Minibinder variants against a DUF1871 domain-containing protein

The target was a DUF1871 domain-containing protein from Sphingomonadaceae.

Target sequence: MSEDTSLQMVRIVLHWAWDPIGVRGVEEAADEYDMYAPQVLKMLKANTPAEQIAGYLTSVVRDRMELPVQPDRDNDVSRMLQQLIVTSQ

Starting binder: MEIKTYNHKVGKYDITFIFFIENGEVKRLTIIGESKEDGVSFTLEIIMSVEANDKHYAMMMDYFFPVAVRMLEKMIAEKRANQ

Folding the sequences together gives this model.
Amino acid sequence: MSEDTSLQMVRIVLHWAWDPIGVRGVEEAADEYDMYAPQVLKMLKANTPAEQIAGYLTSVVRDRMELPVQPDRDNDVSRMLQQLIVTSQ
Amino acid sequence: MEIKTYNHKVGKYDITFIFFIENGEVKRLTIIGESKEDGVSFTLEIIMSVEANDKHYAMMMDYFFPVAVRMLEKMIAEKRANQ
Repeated sequence: MSEDTSLQMVRIVLHWAWDPIGVRGVEEAADEYDMYAPQVLKMLKANTPAEQIAGYLTSVVRDRMELPVQPDRDNDVSRMLQQLIVTSQ
Repeated sequence: MEIKTYNHKVGKYDITFIFFIENGEVKRLTIIGESKEDGVSFTLEIIMSVEANDKHYAMMMDYFFPVAVRMLEKMIAEKRANQ
């Protein structure tokens, strides 16, 4: 899969499956998490362990969004992204 | 559990979206892409918790559809390169 296609898959998963702010389904907010997708894709392509990807997502929630962390969600999203990127290659 | 299935055909590609719904929420979206002519197929599963309604189904399908098509095109190109 091209890098652009993988990046779009990550963007869509962050919007629908991760969504810590709660903007899923709001078309005007579809790009809310786009700034995080390149780093996530970089980690996926580097075969970064799911725990470390989840740590990045959790740090964004805590430090950038200043929201309560939900480690179980971030772990689940990270494992799903690993499976999806393998299938999409 | 409720299951909603949407089938789309674009040219030689068959793209199927299967929404698994519990308690008014989509808990899983399965996307199946296939080109029988080229002998390729894929399955993606996305775990989520999203309010189940027709607007959300349409939006998710619009978002994922171009990705699904590009995945099939990539698989076809890779299969041809290995022949």

All structures and binding changes were predicted by computer, not measured in the lab.

Candidate 1 put Glu45Asn + Met59Lys on the starting binder, and predicted affinity decreased relative to that template (the best design so far). Binder Met59, on the helix, had rested against target Trp16, Gly25 and Glu27, while Glu45, on the fourth strand, only grazed the target. A charged lysine may suit the tryptophan ring less well than methionine, but the variant could not be placed reliably.

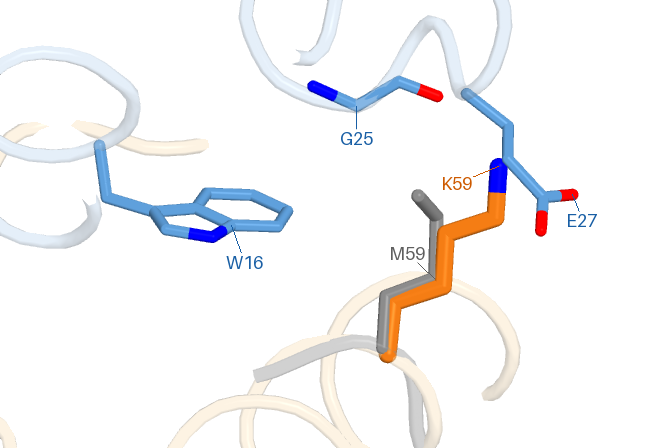
Met59Lys overlaid on the template's pose, with the old side chain in gray, the new one in orange, and target Trp16, Gly25 and Glu27 in blue. Throughout, dashed lines are the polar contacts of just the one model drawn; the discussion ignores those that don't recur across predictions.

Under Glu45Asn + Ile47Pro, candidate 2, predicted binding was impaired. Binder Ile47 had leaned on target Met80 from the fourth strand. Proline lacks a backbone NH and may have distorted that strand, though there was no dependable model of the complex to check.

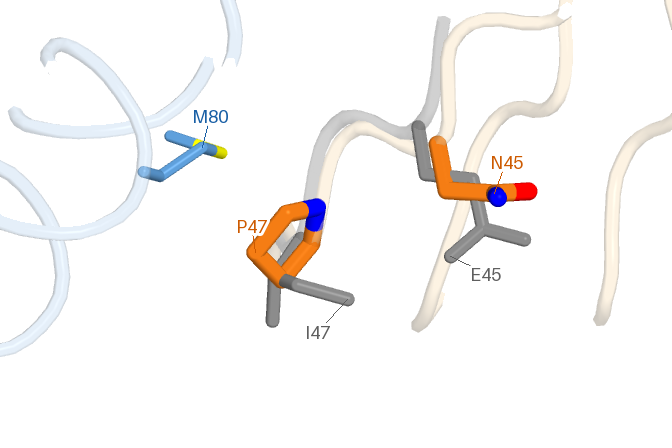
Glu45Asn + Ile47Pro overlaid on the template's pose, beside target Met80.

In candidate 3, Leu44Asp + Met60Val seemed unfavorable to modelled binding. Binder Leu44, on the fourth strand, had covered target Leu84 and Thr87, and Met60, on the helix, had met target Trp16. The new binding geometry was uncertain, but either a charge facing leucine or a shorter reach toward tryptophan could have been costly.

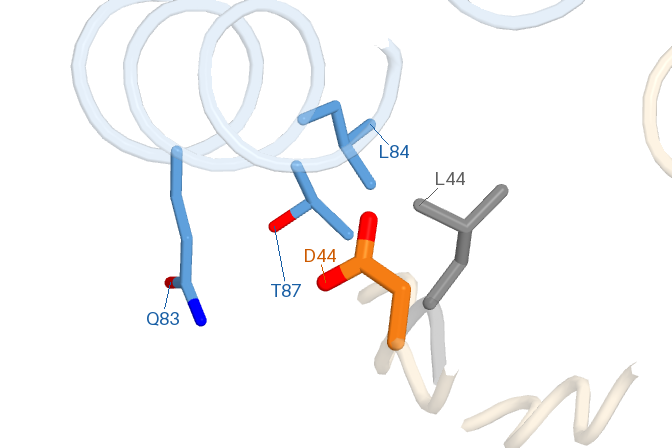
Leu44Asp overlaid on the template's pose, near target Gln83, Leu84 and Thr87.

Introduced as candidate 4, Ile46Leu + Lys74Gly compromised predicted affinity. Binder Ile46, on the fourth strand, had sat against target Met80 and Leu84, while Lys74, on the helix, just brushed target Ser2. No trustworthy arrangement emerged. Leucine's different branching may have fitted less well, or glycine may have loosened the helix.

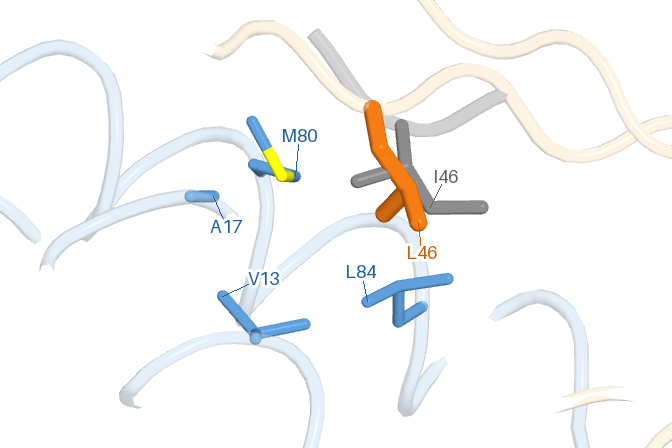
Ile46Leu with target Val13, Ala17, Met80 and Leu84.

Applied to the template in candidate 5, Ile46Thr + Met59Gln disfavored computed binding. Both swaps made hydrophobic contact residues polar, one facing target Met80 and Leu84, the other target Trp16. Poorer nonpolar packing was a plausible cause, although the binder's position was left unresolved.

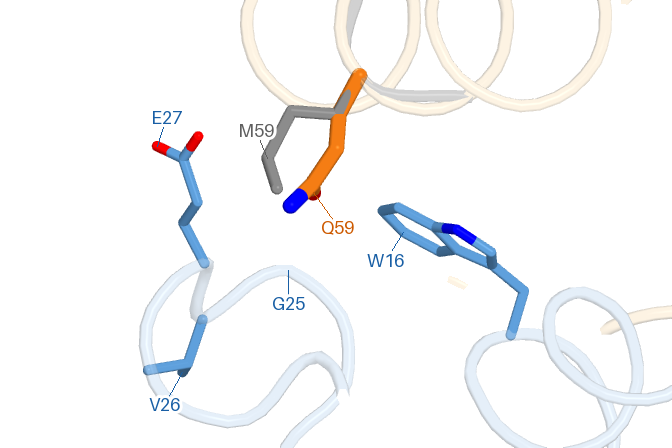
Met59Gln overlaid on the template's pose, near target Trp16, Gly25, Val26 and Glu27.

Candidate 6 carried Met48Ala + Glu78Tyr, and expected affinity fell relative to the template. Binder Met48, in the loop after the fourth strand, had touched target Ala17, whereas Glu78, on the helix, scarcely reached target Gln89. Alanine may have been too short to keep the loop contact, but the model was too uncertain to show this.

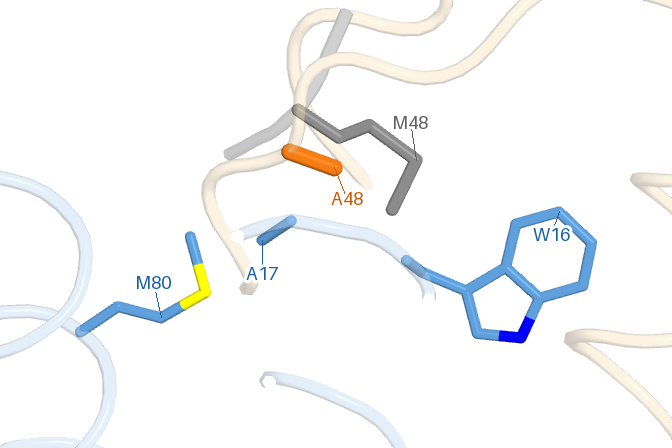
Met48Ala with target Trp16, Ala17 and Met80.

Under Val50Leu + Tyr63Asp, candidate 7, predicted binding improved. In the binder's loop, Leu50 lay against target Trp16 and Arg24, as valine had. On the helix, Tyr63 had packed against target Ile12 and Trp16; Asp63 kept the Ile12 contact and formed a hydrogen bond to Trp16. Tryptophan's ring NH is a good donor for a carboxylate, so this bond may have helped, as may the larger leucine. Binder His56 lost its contact with target Trp16. Both swaps were carried forward as the new template.

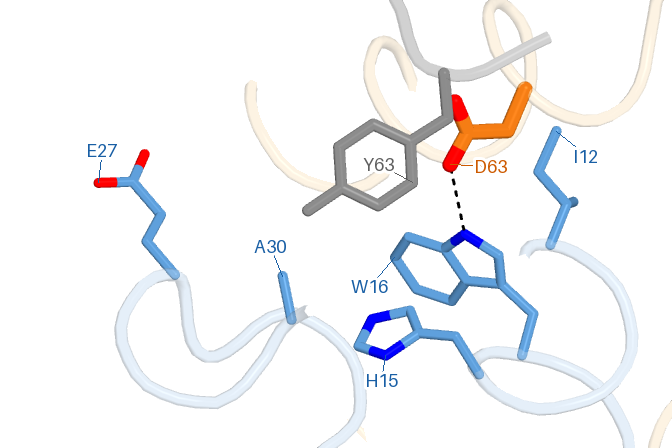
Tyr63Asp with target Ile12, His15, Trp16, Glu27 and Ala30.

Placed in that template as candidate 8, Thr30Asp + Lys74Glu appeared highly favorable to modelled binding. Binder Lys74 had held no stable contact there. Glu74 settled against target Ser2 and made hydrogen bonds to its backbone and side chain, and to target Thr5. A carboxylate can accept bonds from hydroxyls and backbone NH groups, which lysine's ammonium group cannot. Binder Met48 and His56 also picked up contacts with target Ala17 and Trp16, respectively. Binder position 30, on the third strand, had no lasting contact before or after, so Glu74 was the likelier contributor, though it was not tested alone. Both swaps joined the template.

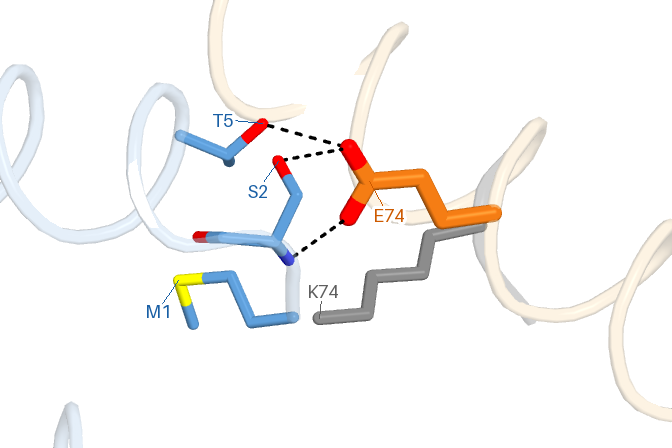
Lys74Glu with target Met1, Ser2 and Thr5, the old binder overlaid on the new pose.

Introduced as candidate 9, Glu45Asp + Asp63Arg severely compromised predicted affinity. Binder Arg63 lost aspartate's hydrogen bond and only skimmed target Ile12, Trp16 and Ala30, consistent with a site that prefers a short acceptor to a long, positive donor. Binder position 45 stayed marginal. Elsewhere, binder Ile47, Met48 and Val67 came away from target Met80, Ala17 and Met9, respectively.

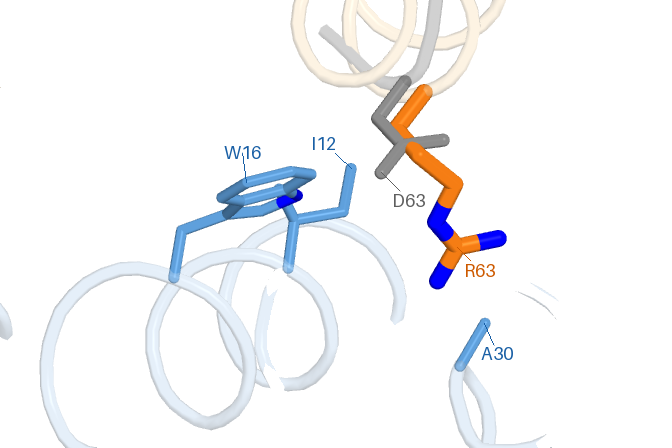
Asp63Arg with target Ile12, Trp16 and Ala30.

Applied in candidate 10, Ile47Val + Met48Gln strongly disfavored computed binding. The binder's shorter Val47 hardly reached target Met80, and its His56 left target Trp16. Binder Gln48 still touched target Ala17, but a polar amide may be a poorer partner than methionine for that methyl group.

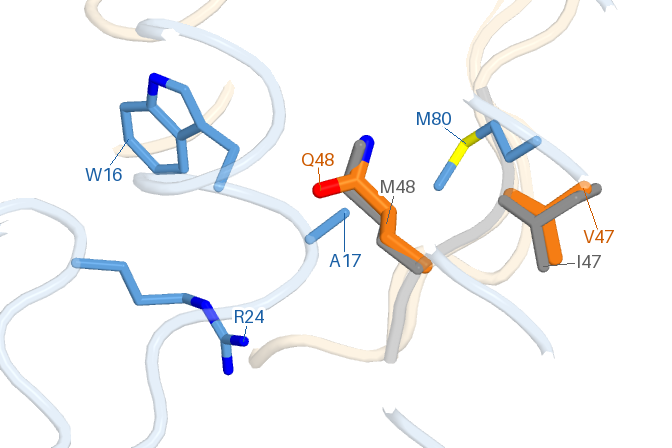
Ile47Val + Met48Gln with target Trp16, Ala17, Arg24 and Met80.

Candidate 11 carried Ile46Tyr + Phe64His, and expected affinity dropped far below the template's. On the binder helix, Phe64 had covered target Met9 and Ile12, whereas the smaller, more polar histidine held no consistent contact. Binder Tyr46 kept target Met80 but lost Leu84. The binder shifted, also giving up packing at its Ile47, His56 and Asp63. Both new rings brought polar groups to a hydrophobic surface that probably suited them poorly.

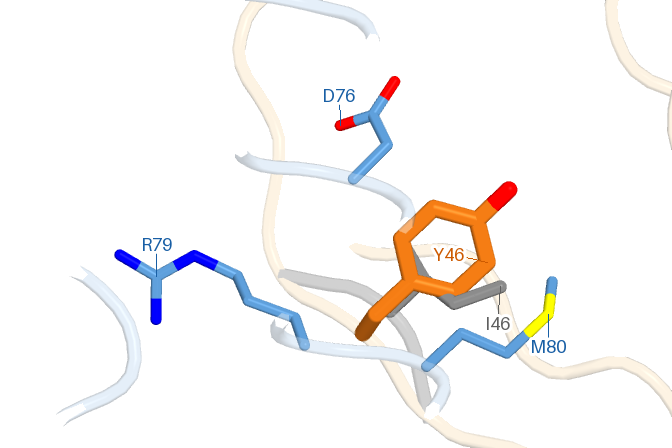
Ile46Tyr with target Asp76, Arg79 and Met80, the old binder overlaid on the new pose.

Under Leu50Tyr + Met71Ser, candidate 12, predicted binding was greatly impaired. Binder Tyr50 kept leucine's partners, target Trp16 and Arg24. On the helix, Met71 had rested on target Met1, while Ser71 only grazed target Met1 and Thr5. Lost hydrophobic reach or a crowded loop may have mattered, but the contacts did not fully explain so large a drop.

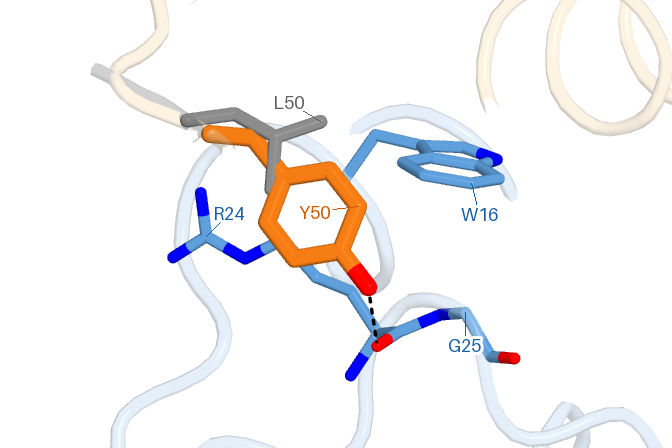
Leu50Tyr with target Trp16, Arg24 and Gly25.

In candidate 13, Met60Trp + Asp63Val seemed highly unfavorable to modelled binding. Both original binder residues had engaged target Trp16. The variant docked differently, with Trp60 on target Met9 and Ile12 and Val63 on target Met80. Added bulk together with the loss of the hydrogen bond acceptor may have undone the fit around target Trp16.

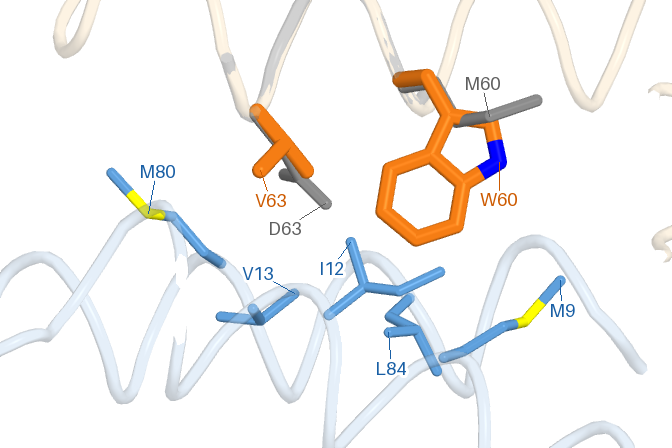
Met60Trp + Asp63Val with target Met9, Ile12, Val13, Met80 and Leu84, the old binder overlaid on the new pose.

Introduced as candidate 14, Met48His + His56Ile gave a much lower predicted affinity. Binder Met48 had packed against target Ala17 and binder His56 against target Trp16, but both replacements merely brushed Trp16. The binder moved, and its Ile47 left target Met80. A rigid, polar ring at position 48 may have been unable to follow the surface as methionine did.

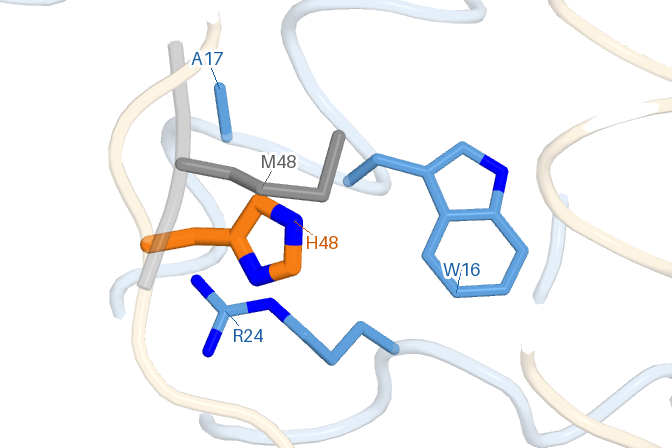
Met48His with target Trp16, Ala17 and Arg24.

Applied in candidate 15, Arg70His + Glu74Tyr disfavored computed binding. Binder Tyr74 gave up the hydrogen bonds to target Ser2 and Thr5 and lay on target Val86. Nearby on the helix, His70 packed against target Met1, Thr5 and Met9, where arginine had made only glancing contact. The binder slid, gaining contacts that included a backbone hydrogen bond from its Thr43 to target Gln83, while its Ile46, Ile47 and Met48 lost target Leu84, Met80 and Ala17, respectively. The new contacts apparently did not repay the losses.

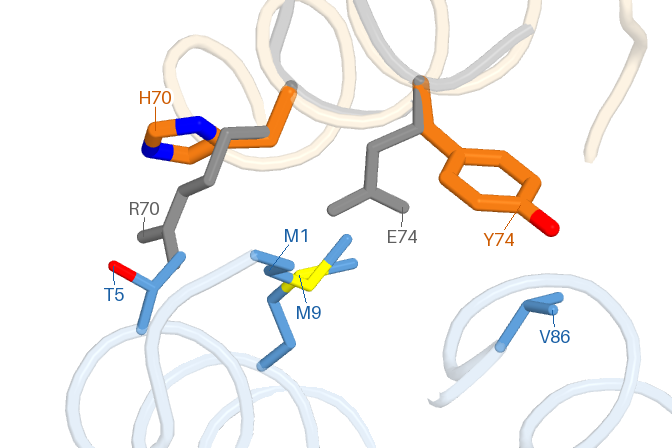
Arg70His + Glu74Tyr with target Met1, Thr5, Met9 and Val86, the old binder overlaid on the new pose.

Candidate 16 carried Ile47Thr + His56Glu, and expected affinity roughly matched the template's. Binder Glu56 lay against target Trp16 as histidine had, while Thr47 kept only a faint touch on target Ala17 and Met80. Close packing at binder position 47 thus looked dispensable, which cast more suspicion on Met48Gln in candidate 10. Neither swap was kept.

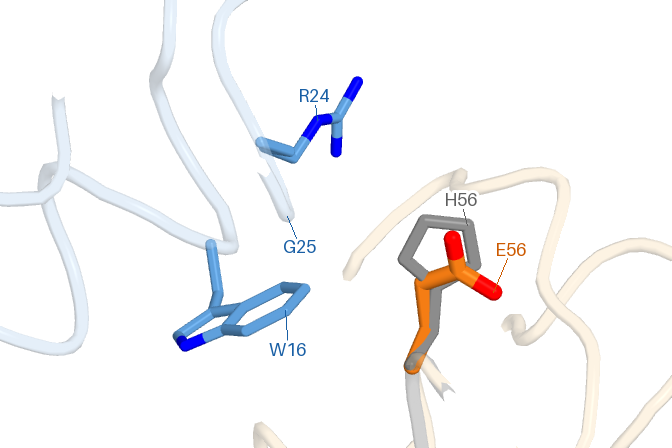
His56Glu with target Trp16, Arg24 and Gly25.

Under Ile46Phe + Ser49His, candidate 17, predicted binding was impaired. Binder Phe46 retained target Met80 and Leu84 and also reached Met9 and Val13. In the binder's loop, His49 preserved serine's backbone hydrogen bond to target Arg24, but binder His56 lost target Trp16. The contacts gave no clear explanation; the larger side chains may have strained the fit.

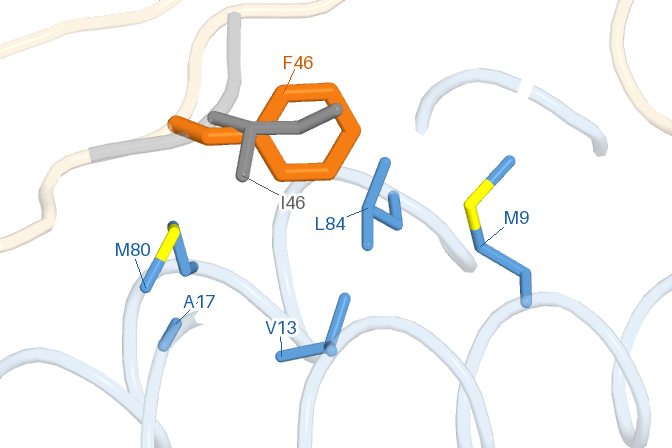
Ile46Phe with target Met9, Val13, Ala17, Met80 and Leu84.

The best design overall was candidate 8, which carried Thr30Asp + Val50Leu + Tyr63Asp + Lys74Glu. It was predicted to bind far better than the starting binder, and its interface was modelled with confidence.

Final binder: MEIKTYNHKVGKYDITFIFFIENGEVKRLDIIGESKEDGVSFTLEIIMSLEANDKHYAMMMDDFFPVAVRMLEEMIAEKRANQ

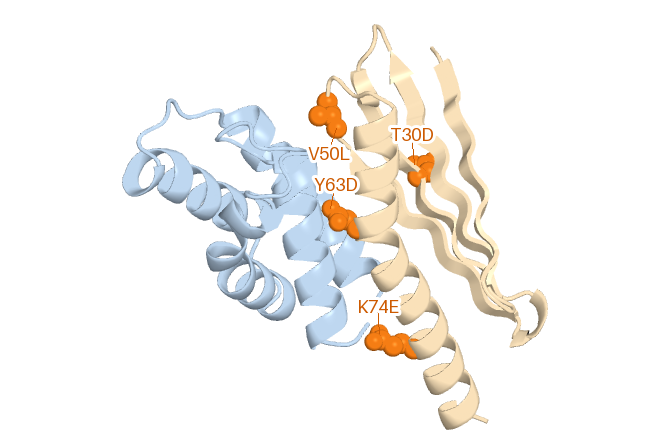
The whole final complex, with the target in pale blue, the binder in pale orange, and side chains that differ from the start as orange spheres.

Against this target, the predictions favored a hydrophobic binding face with two well-placed carboxylates on the binder helix: Asp63, bonded to target Trp16, and Glu74, bonded to target Ser2 and Thr5. The nonpolar face came from binder Leu44 and Ile46 over the target's Met80 and Leu84 patch, Met48 on target Ala17, Leu50, Met59 and Met60 around target Trp16, Phe64 and Val67 over the target's Met9 and Ile12 patch, and Met71 on target Met1. Binder Ser49 added a backbone hydrogen bond to target Arg24, while binder positions 47 and 56 tolerated threonine and glutamate together.

Because swaps always came in pairs, each single-position preference remained an inference. With that caveat, the predictions favored keeping isoleucine at binder position 46, methionine at 48 and the acidic side chains at 63 and 74. They argued against shrinking the main hydrophobic contact residues or making them polar, against proline in the fourth strand or glycine in the helix, and against larger aromatic rings at binder positions 46, 50 and 60, even where a ring touched more of the target.